Interviewer: How does a small helical binder grip a surface that mixes acidic, basic and nonpolar side chains? That is the problem posed by bacterial SsrA-binding protein.

The target sequence is: MSDTPPIIKSITRNRKAYHNYFVDEEYEAGMVLLGTEVKSLREGKIQLNDAYARFVGNELYLINAHISAYSHGTHENHEPERPRKLLLHKRELKRLRNKVDLAGNTLIPLALYFKGSHVKCVIGLCRGKKLFDKREVSRKRDHAREMAREHASVRRK

The starting minibinder is: QSPFARAYQAAFTDDPEAKRQAREFSRRMAEKIARLLQNPDLSESQRSILEWRYQEYLELAQAQ

The predicted pose of the binder on its target:
């Protein structure tokens, strides 16, 4: 029997991202991982809730992705939130760099999955939603008004 | 916004008609992707993202 279905095994999805952002484009990236990290991912022990991708020089890194320490590690284990290099084609990196630099977009991990023995990460090119941005502006404005009132009160005394 | 992102978000709305439309759209997109996967000239990267998207659309098509 040589006919095998495609082997995509989901590890996790970042559902919060689709609620918080307009996701304009999606890119598949590879990840540079330690052996203990791959083992923990096979157990589904990852959190992406606060994760994002950023450039360091010409390379793209996944930041704040929590991969729990592998429970059966005997000597060397990984730091759960260490930055991890993302692997994309050079032309994709250039495109993402230009989009992030010019438009103020954010790169958000949307999913992790196994493709065979390799881990893949879907990176979303995202923008904040207007309602979310509106709430942040209102909060900052209210805070500024409160501080101004406190300073005025102190000066009167 | 990408077609997948729109379908994904519609799957979590409280509107039954929007959910039904998202399920039907997702079914049609999965069928389209299945045809695209027949192209032997796809790069490994192109094939991998399409295979992932195919499974995600199938899941959305079955969402309740």
């Amino acid at each position: 029997m040589s006919d095998t279905p495609p082997i995509i095994k989901s590890i996790t999805r970042n559902r919060k991202a689709y609620h918080n952002y307009f996701v304009d484009e999606e890119y598949e990236a590879g990840m540079v991982l330690l052996g203990t990290e791959v083992k923990s991912l096979r157990e589904g022990k990852i959190q992406l809730n606060d994760a994002y991708a950023r450039f360091v020089g010409n390379e793209l890194y996944l930041i704040n992705a929590h991969i729990s320490a592998y429970s059966h590690g005997t000597h060397e284990n990984h730091e759960p939130e260490r930055p991890r290099k993302l692997l994309l084609h050079k032309r994709e990196l250039k495109r993402l760099r230009n989009k992030v630099d010019l438009a103020g977009n954010t790169l958000i991990p949307l999913a992790l999955y196994f493709k065979g023995s390799h881990v893949k990460c879907v990176i979303g090119l995202c923008r904040g939603k207007k309602l979310f941005d509106k709430r942040e502006v209102s909060r900052k404005r209210d805070h500024a008004r409160e501080m101004a009132r406190e300073h005025a009160s102190v000066r009167r005394k | 916004q990408s077609p997948f992102a729109r379908a994904y978000q519609a799957a979590f709305t409280d509107d039954p008609e929007a959910k039904r439309q998202a399920r039907e759209f997702s079914r049609r997109m999965a069928e389209k992707i299945a045809r695209l996967l027949q192209n032997p000239d796809l790069s490994e990267s192109q094939r991998s993202i399409l295979e992932w998207r195919y499974q995600e659309y199938l899941e959305l098509a079955q969402a309740q």

Designer: The binder's N-terminus meets a target strand at F22 and V23, and its first helix lies against target R15 and Y18. Its third helix covers target A111, Y113 and V122, with salt bridges to R13, E26 and K115. All structures and binding effects here are computed, not measured. Each candidate edits the baseline, the best design so far.

Interviewer: What happens with Q1W, F4W and E59K in the binder?

Designer: Predicted binding is much weaker, with no reliable placement. In the baseline, Q1 contacts target F22 and V23, F4 meets target Y18, and E59 pairs with target R13. Added bulk or reversed charge could be responsible.

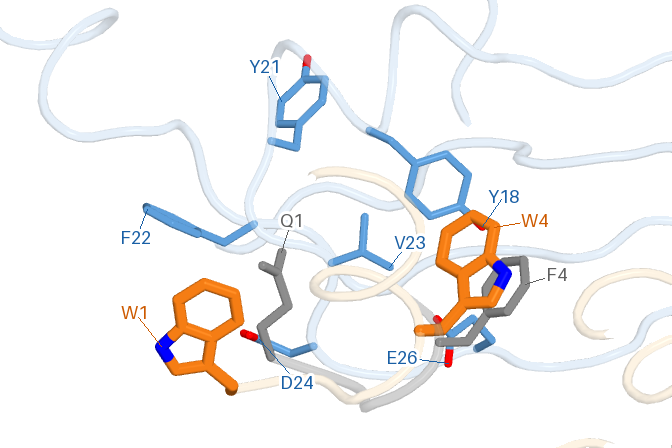
Q1W and F4W overlaid on the earlier pose near target Y18, F22 and V23, with old side chains gray, new ones orange and target residues blue. Only one of the repeated predictions is pictured each time, with dashes for its possible hydrogen bonds; a bond that most other predictions lack is treated as absent in the text.

Interviewer: What about E31A, E51A and R53K?

Designer: Predicted binding is stronger, and this becomes the baseline. A51 still touches target P6 but gives up the salt bridge to target K115, which binder E44 takes over. K53 keeps the bridge to target E26 and also rests against it. Position 31 makes no lasting contact either way. No single edit can be credited.

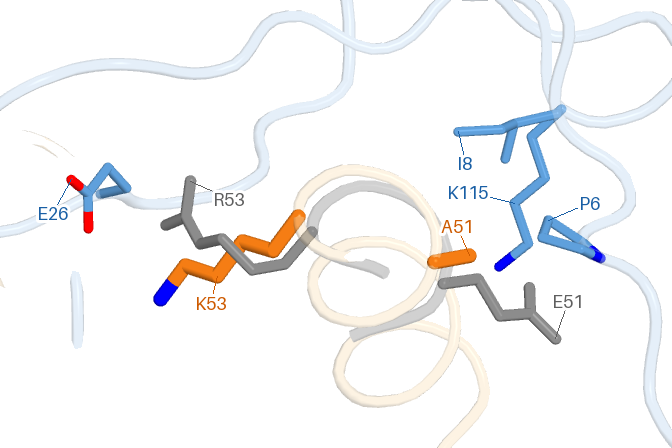
E51A and R53K near target P6, E26 and K115.

Interviewer: And F4M, Y8E and Q38M?

Designer: They are predicted to be tolerated, without gain, so the baseline stays. Positions 4 and 8 leave target Y18: M4 meets target R13, and E8 bridges to target R13 and R15. M38 makes no stable contact. The binder shifts and loses N-terminal contacts, perhaps cancelling the new charge pairs.

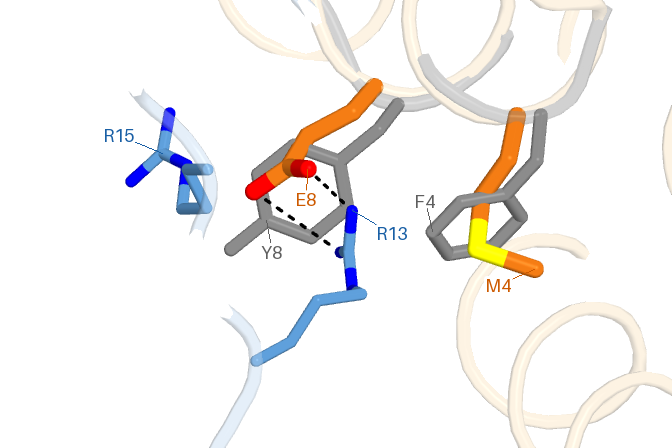
Y8E and F4M near target R13 and R15, with the old binder overlaid on the new pose.

Interviewer: How do Q1F, A51V and Q55F fare?

Designer: The combination is computed to be highly unfavorable. The original residues touch target F22, P6 and I8 respectively, but the more hydrophobic candidate finds no dependable pose, leaving the cause unresolved.

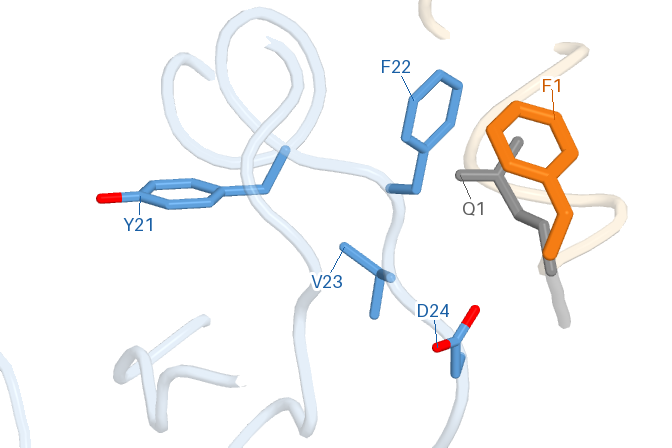
Q1F near target F22 and V23.

Interviewer: What of A5L, Y8E and I49S?

Designer: They are predicted to be severely damaging, and the placement becomes uncertain. Baseline A5 and Y8 lie against target Y18, and I49 against target E28 and V122. Leucine may crowd its site while the other edits remove nonpolar surface.

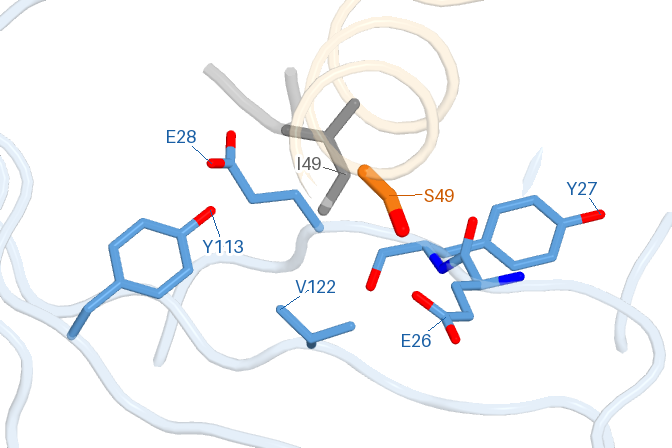
I49S near target E28, Y113 and V122.

Interviewer: And F12L, in the first helix?

Designer: This edit is predicted to be advantageous and is carried forward. Phenylalanine only grazes target H19, whereas leucine settles against it, and binder Q9 regains its packing with target Y18. The smaller, branched side chain may fit better against this target helix.

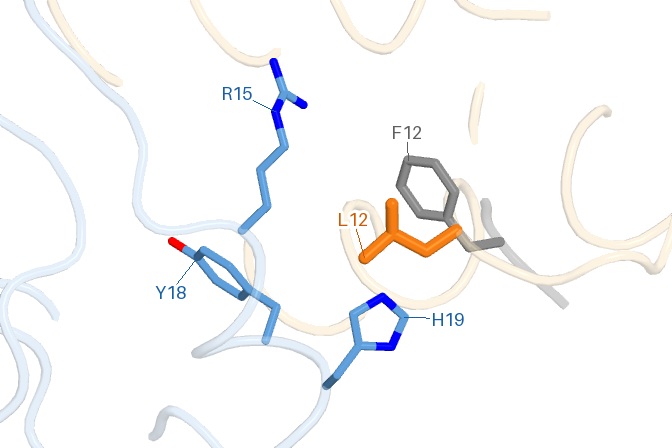
F12L near target R15, Y18 and H19.

Interviewer: What does Q1E do?

Designer: It makes predicted binding much weaker. Glutamine lies against target F22 and hydrogen-bonds to the V23 backbone. Glutamate does neither, and binder S2 loses its bond to target E26. Replacing a hydrogen-bond donor with a negative charge probably suits this acidic strand poorly.

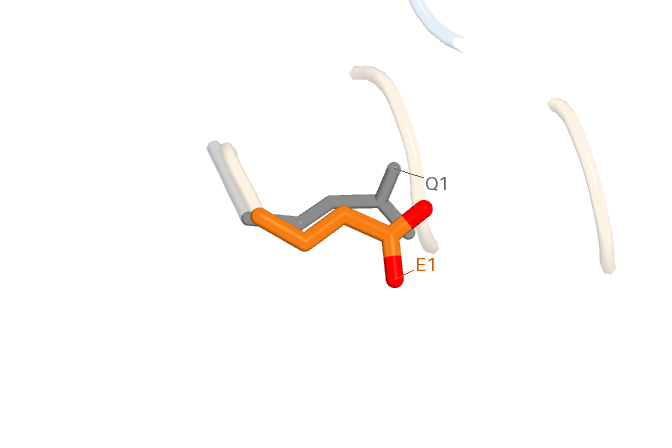
Q1E with the old binder overlaid on the new pose and no target residue close enough to draw.

Interviewer: And E56M, in the third helix?

Designer: That is computed to be very unfavorable. Methionine still touches target R13 but cannot form glutamate's salt bridge. The binder moves, and its Q55 loses a hydrogen bond to target I8. Packing alone apparently cannot replace the charge.

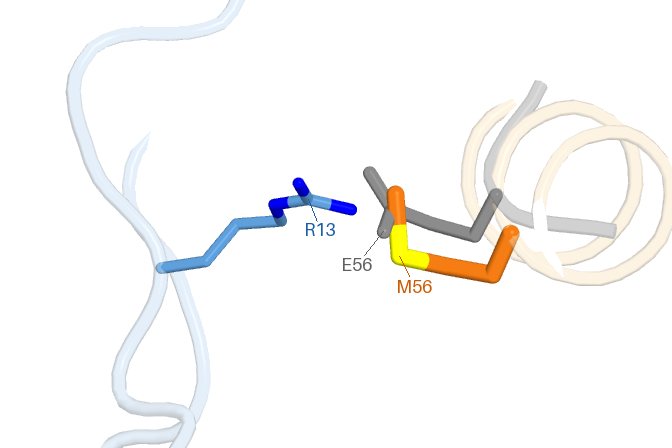
E56M beside target R13.

Interviewer: What about L12F, R47W and A51D?

Designer: Predicted binding is far weaker, without a trustworthy pose. The candidate undoes the leucine at target H19, places an acid near target I8, and enlarges a residue that has no stable contact. Their shares cannot be separated.

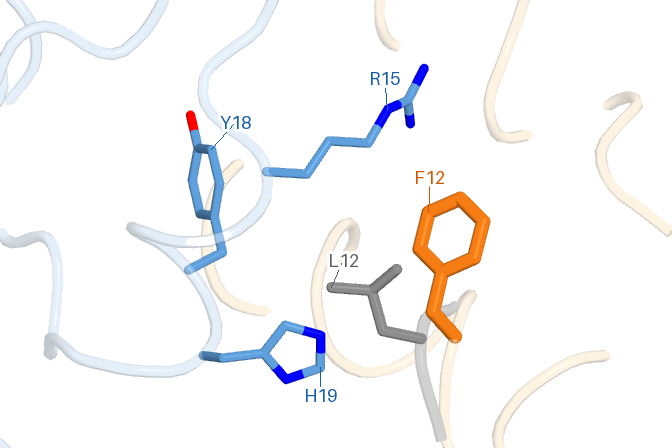
L12F overlaid on the earlier pose near target Y18 and H19.

Interviewer: How does E59K behave alone?

Designer: It is predicted to be damaging. The salt bridge with target R13 gives way to two neighboring positive charges, which presumably repel.

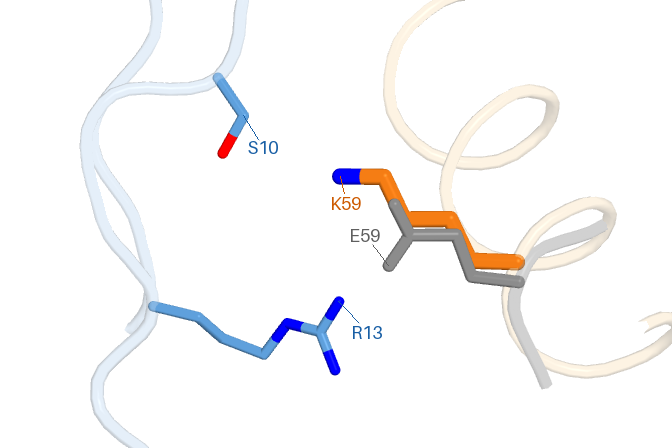
E59K near target S10 and R13.

Interviewer: And the neutral E59Q?

Designer: Predicted binding is again weaker than the baseline's. Glutamine hydrogen-bonds to target R13, but the salt bridge is gone. Together, the two edits suggest that position 59 benefits from negative charge itself, beyond simply avoiding repulsion.

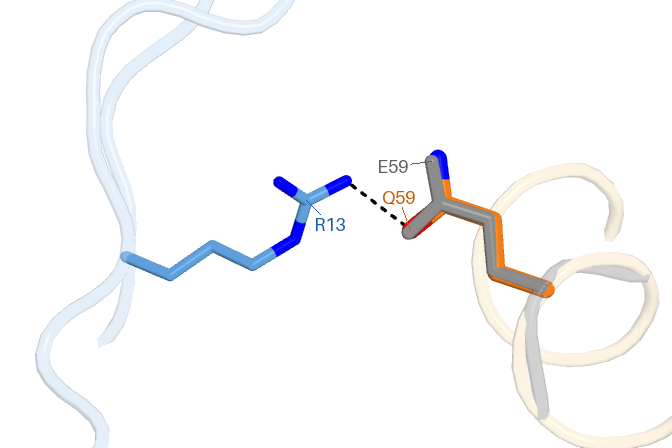
E59Q beside target R13, with the old binder overlaid on the new pose.

Interviewer: What happens with A51F?

Designer: It is computed to be strongly unfavorable. Phenylalanine makes fuller contact with target I8 than alanine does, but the binder shifts and its N-terminus loses hydrogen bonds to target V23 and E26. A local gain seems to cost the fit elsewhere.

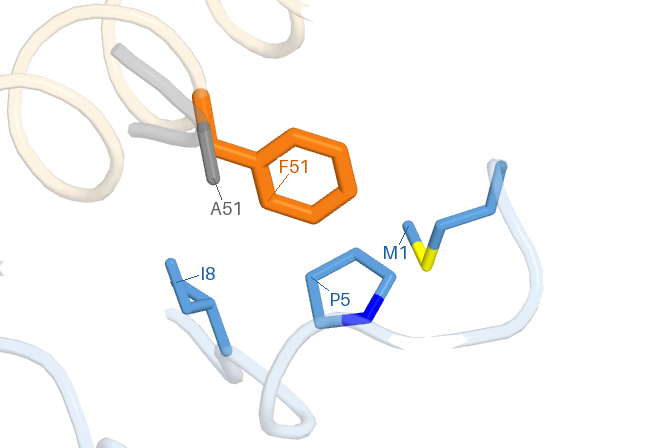
A51F near target M1, P5 and I8.

Interviewer: And A5R, S45Y and W52L?

Designer: Together they are predicted to be very damaging, leaving no convincing placement. Large residues replace A5, against target Y18 and V23, and S45, which skims target E28, H89 and E92. Meanwhile, position 52 loses the ring covering target A111, Y113 and V122. Any of these could contribute.

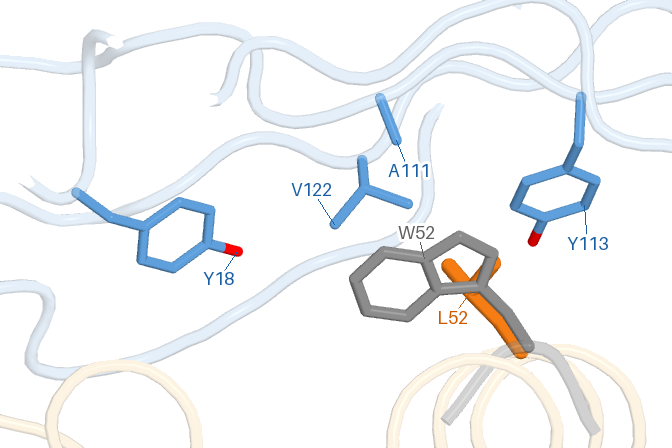
W52L overlaid on the earlier pose near target A111, Y113 and V122.

Interviewer: What does S48G do?

Designer: It is computed to be favorable and joins the baseline. Serine's contacts with target K115 give way to a backbone hydrogen bond with target Y113. Binder E44 gains a backbone bond to target K115, and binder R47 reaches target P6. Glycine usually costs helix stability, but here it may allow a closer approach.

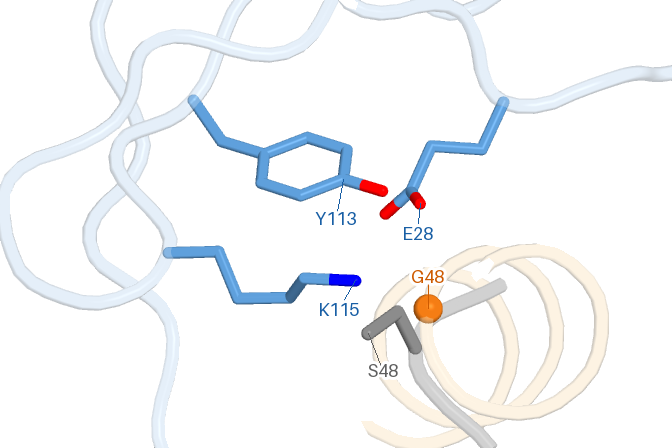
S48G near target E28, Y113 and K115.

Interviewer: How about S2T?

Designer: Predicted binding is weaker. Threonine keeps the backbone pairing with target V23 and touches target D24 and E26, but loses serine's hydrogen bond to E26. Its extra methyl may turn the hydroxyl away.

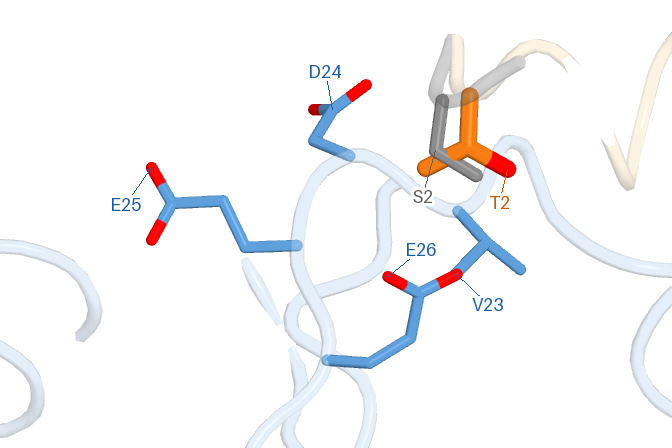
S2T near target V23, D24 and E26.

Interviewer: And Q1E, L36K and W52L?

Designer: This candidate is computed to be highly unfavorable, with no settled pose. L36 has no regular target contact, but W52 covers the target's nonpolar patch, and Q1E alone is already predicted to be very damaging.

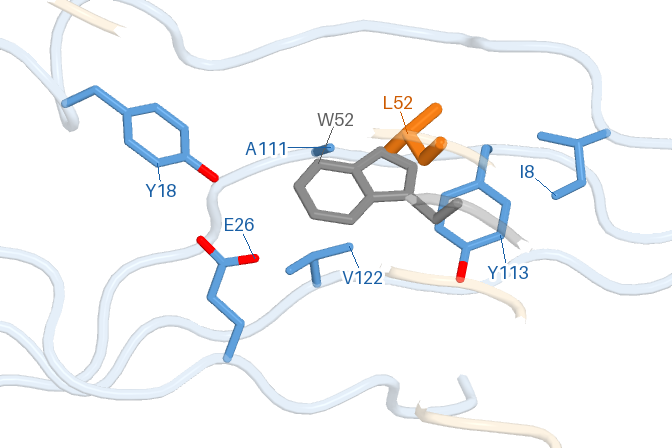
W52L near target I8, A111, Y113 and V122.

Interviewer: What about W52L by itself?

Designer: Predicted binding is much weaker, and again the binder cannot be placed reliably. Tryptophan spans target I8, A111, Y113 and V122. Leucine is also hydrophobic, but is probably too small to replace that broad, flat ring.

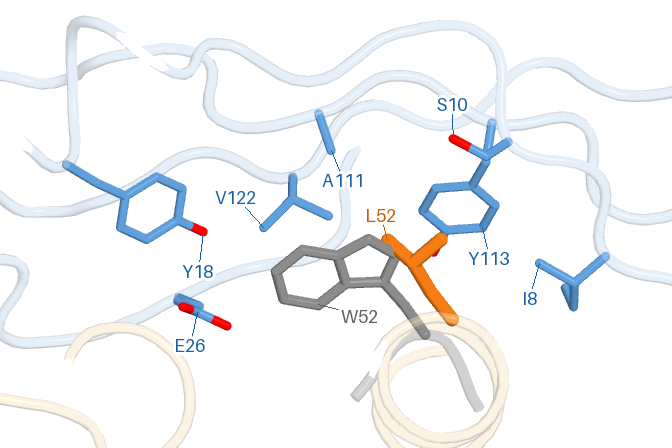
W52L near target I8, S10, Y113 and V122.

Interviewer: And M29Q, in the second helix?

Designer: The edit is predicted to be tolerated, with essentially no change, so the baseline stands. Neither side chain holds a target contact, which may explain the indifference.

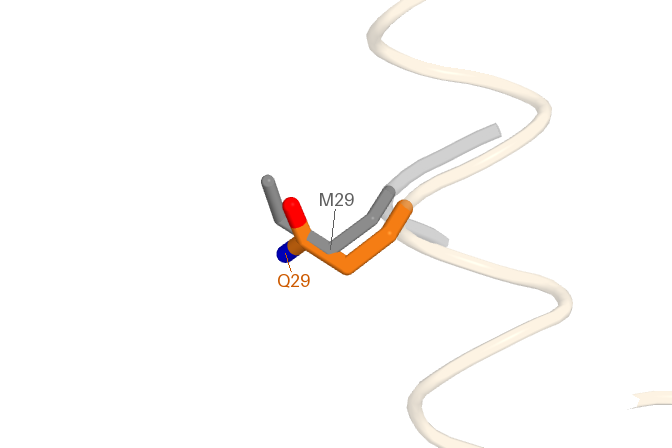
M29Q, with no target residue close enough to draw.

Interviewer: Which design comes out best overall?

Designer: The one carrying F12L, E31A, S48G, E51A and R53K. Its predicted binding is much stronger than the starting design's, and its interface is modelled with confidence.

Its sequence is: QSPFARAYQAALTDDPEAKRQAREFSRRMAAKIARLLQNPDLSESQRGILAWKYQEYLELAQAQ

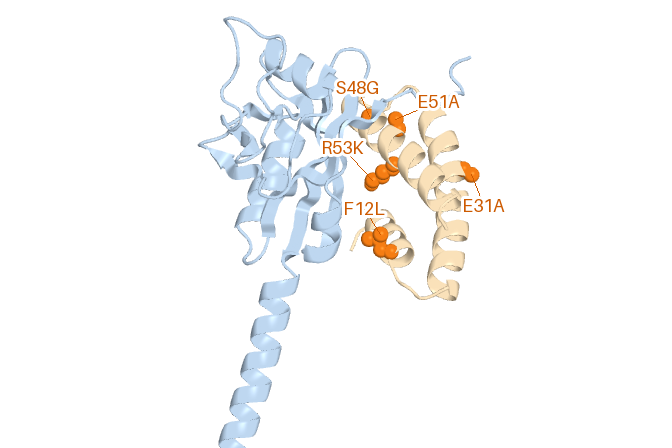
The final complex, with the target pale blue, the binder pale orange and side chains that differ from the start as orange spheres.

Interviewer: So what does this target want from a binder?

Designer: The predictions favor a broad aromatic anchor flanked by matched polar groups. On the third helix, that means W52 over the target's nonpolar patch, with I49 alongside, and acids at 56 and 59 facing target R13. K53 pairs with target E26, though its individual benefit is unresolved. At the N-terminus, they favor Q1 and S2, which hydrogen-bond to target V23 and E26. On the first helix, F4, A5 and Y8 gather around target Y18, and leucine suits position 12 better than phenylalanine.

They also favor small residues where the third helix approaches the target: glycine at 48, and alanine over phenylalanine at 51. They argue against an acid at position 1, threonine at 2, bulk at 51, shrinking W52, or removing either negative charge beside target R13.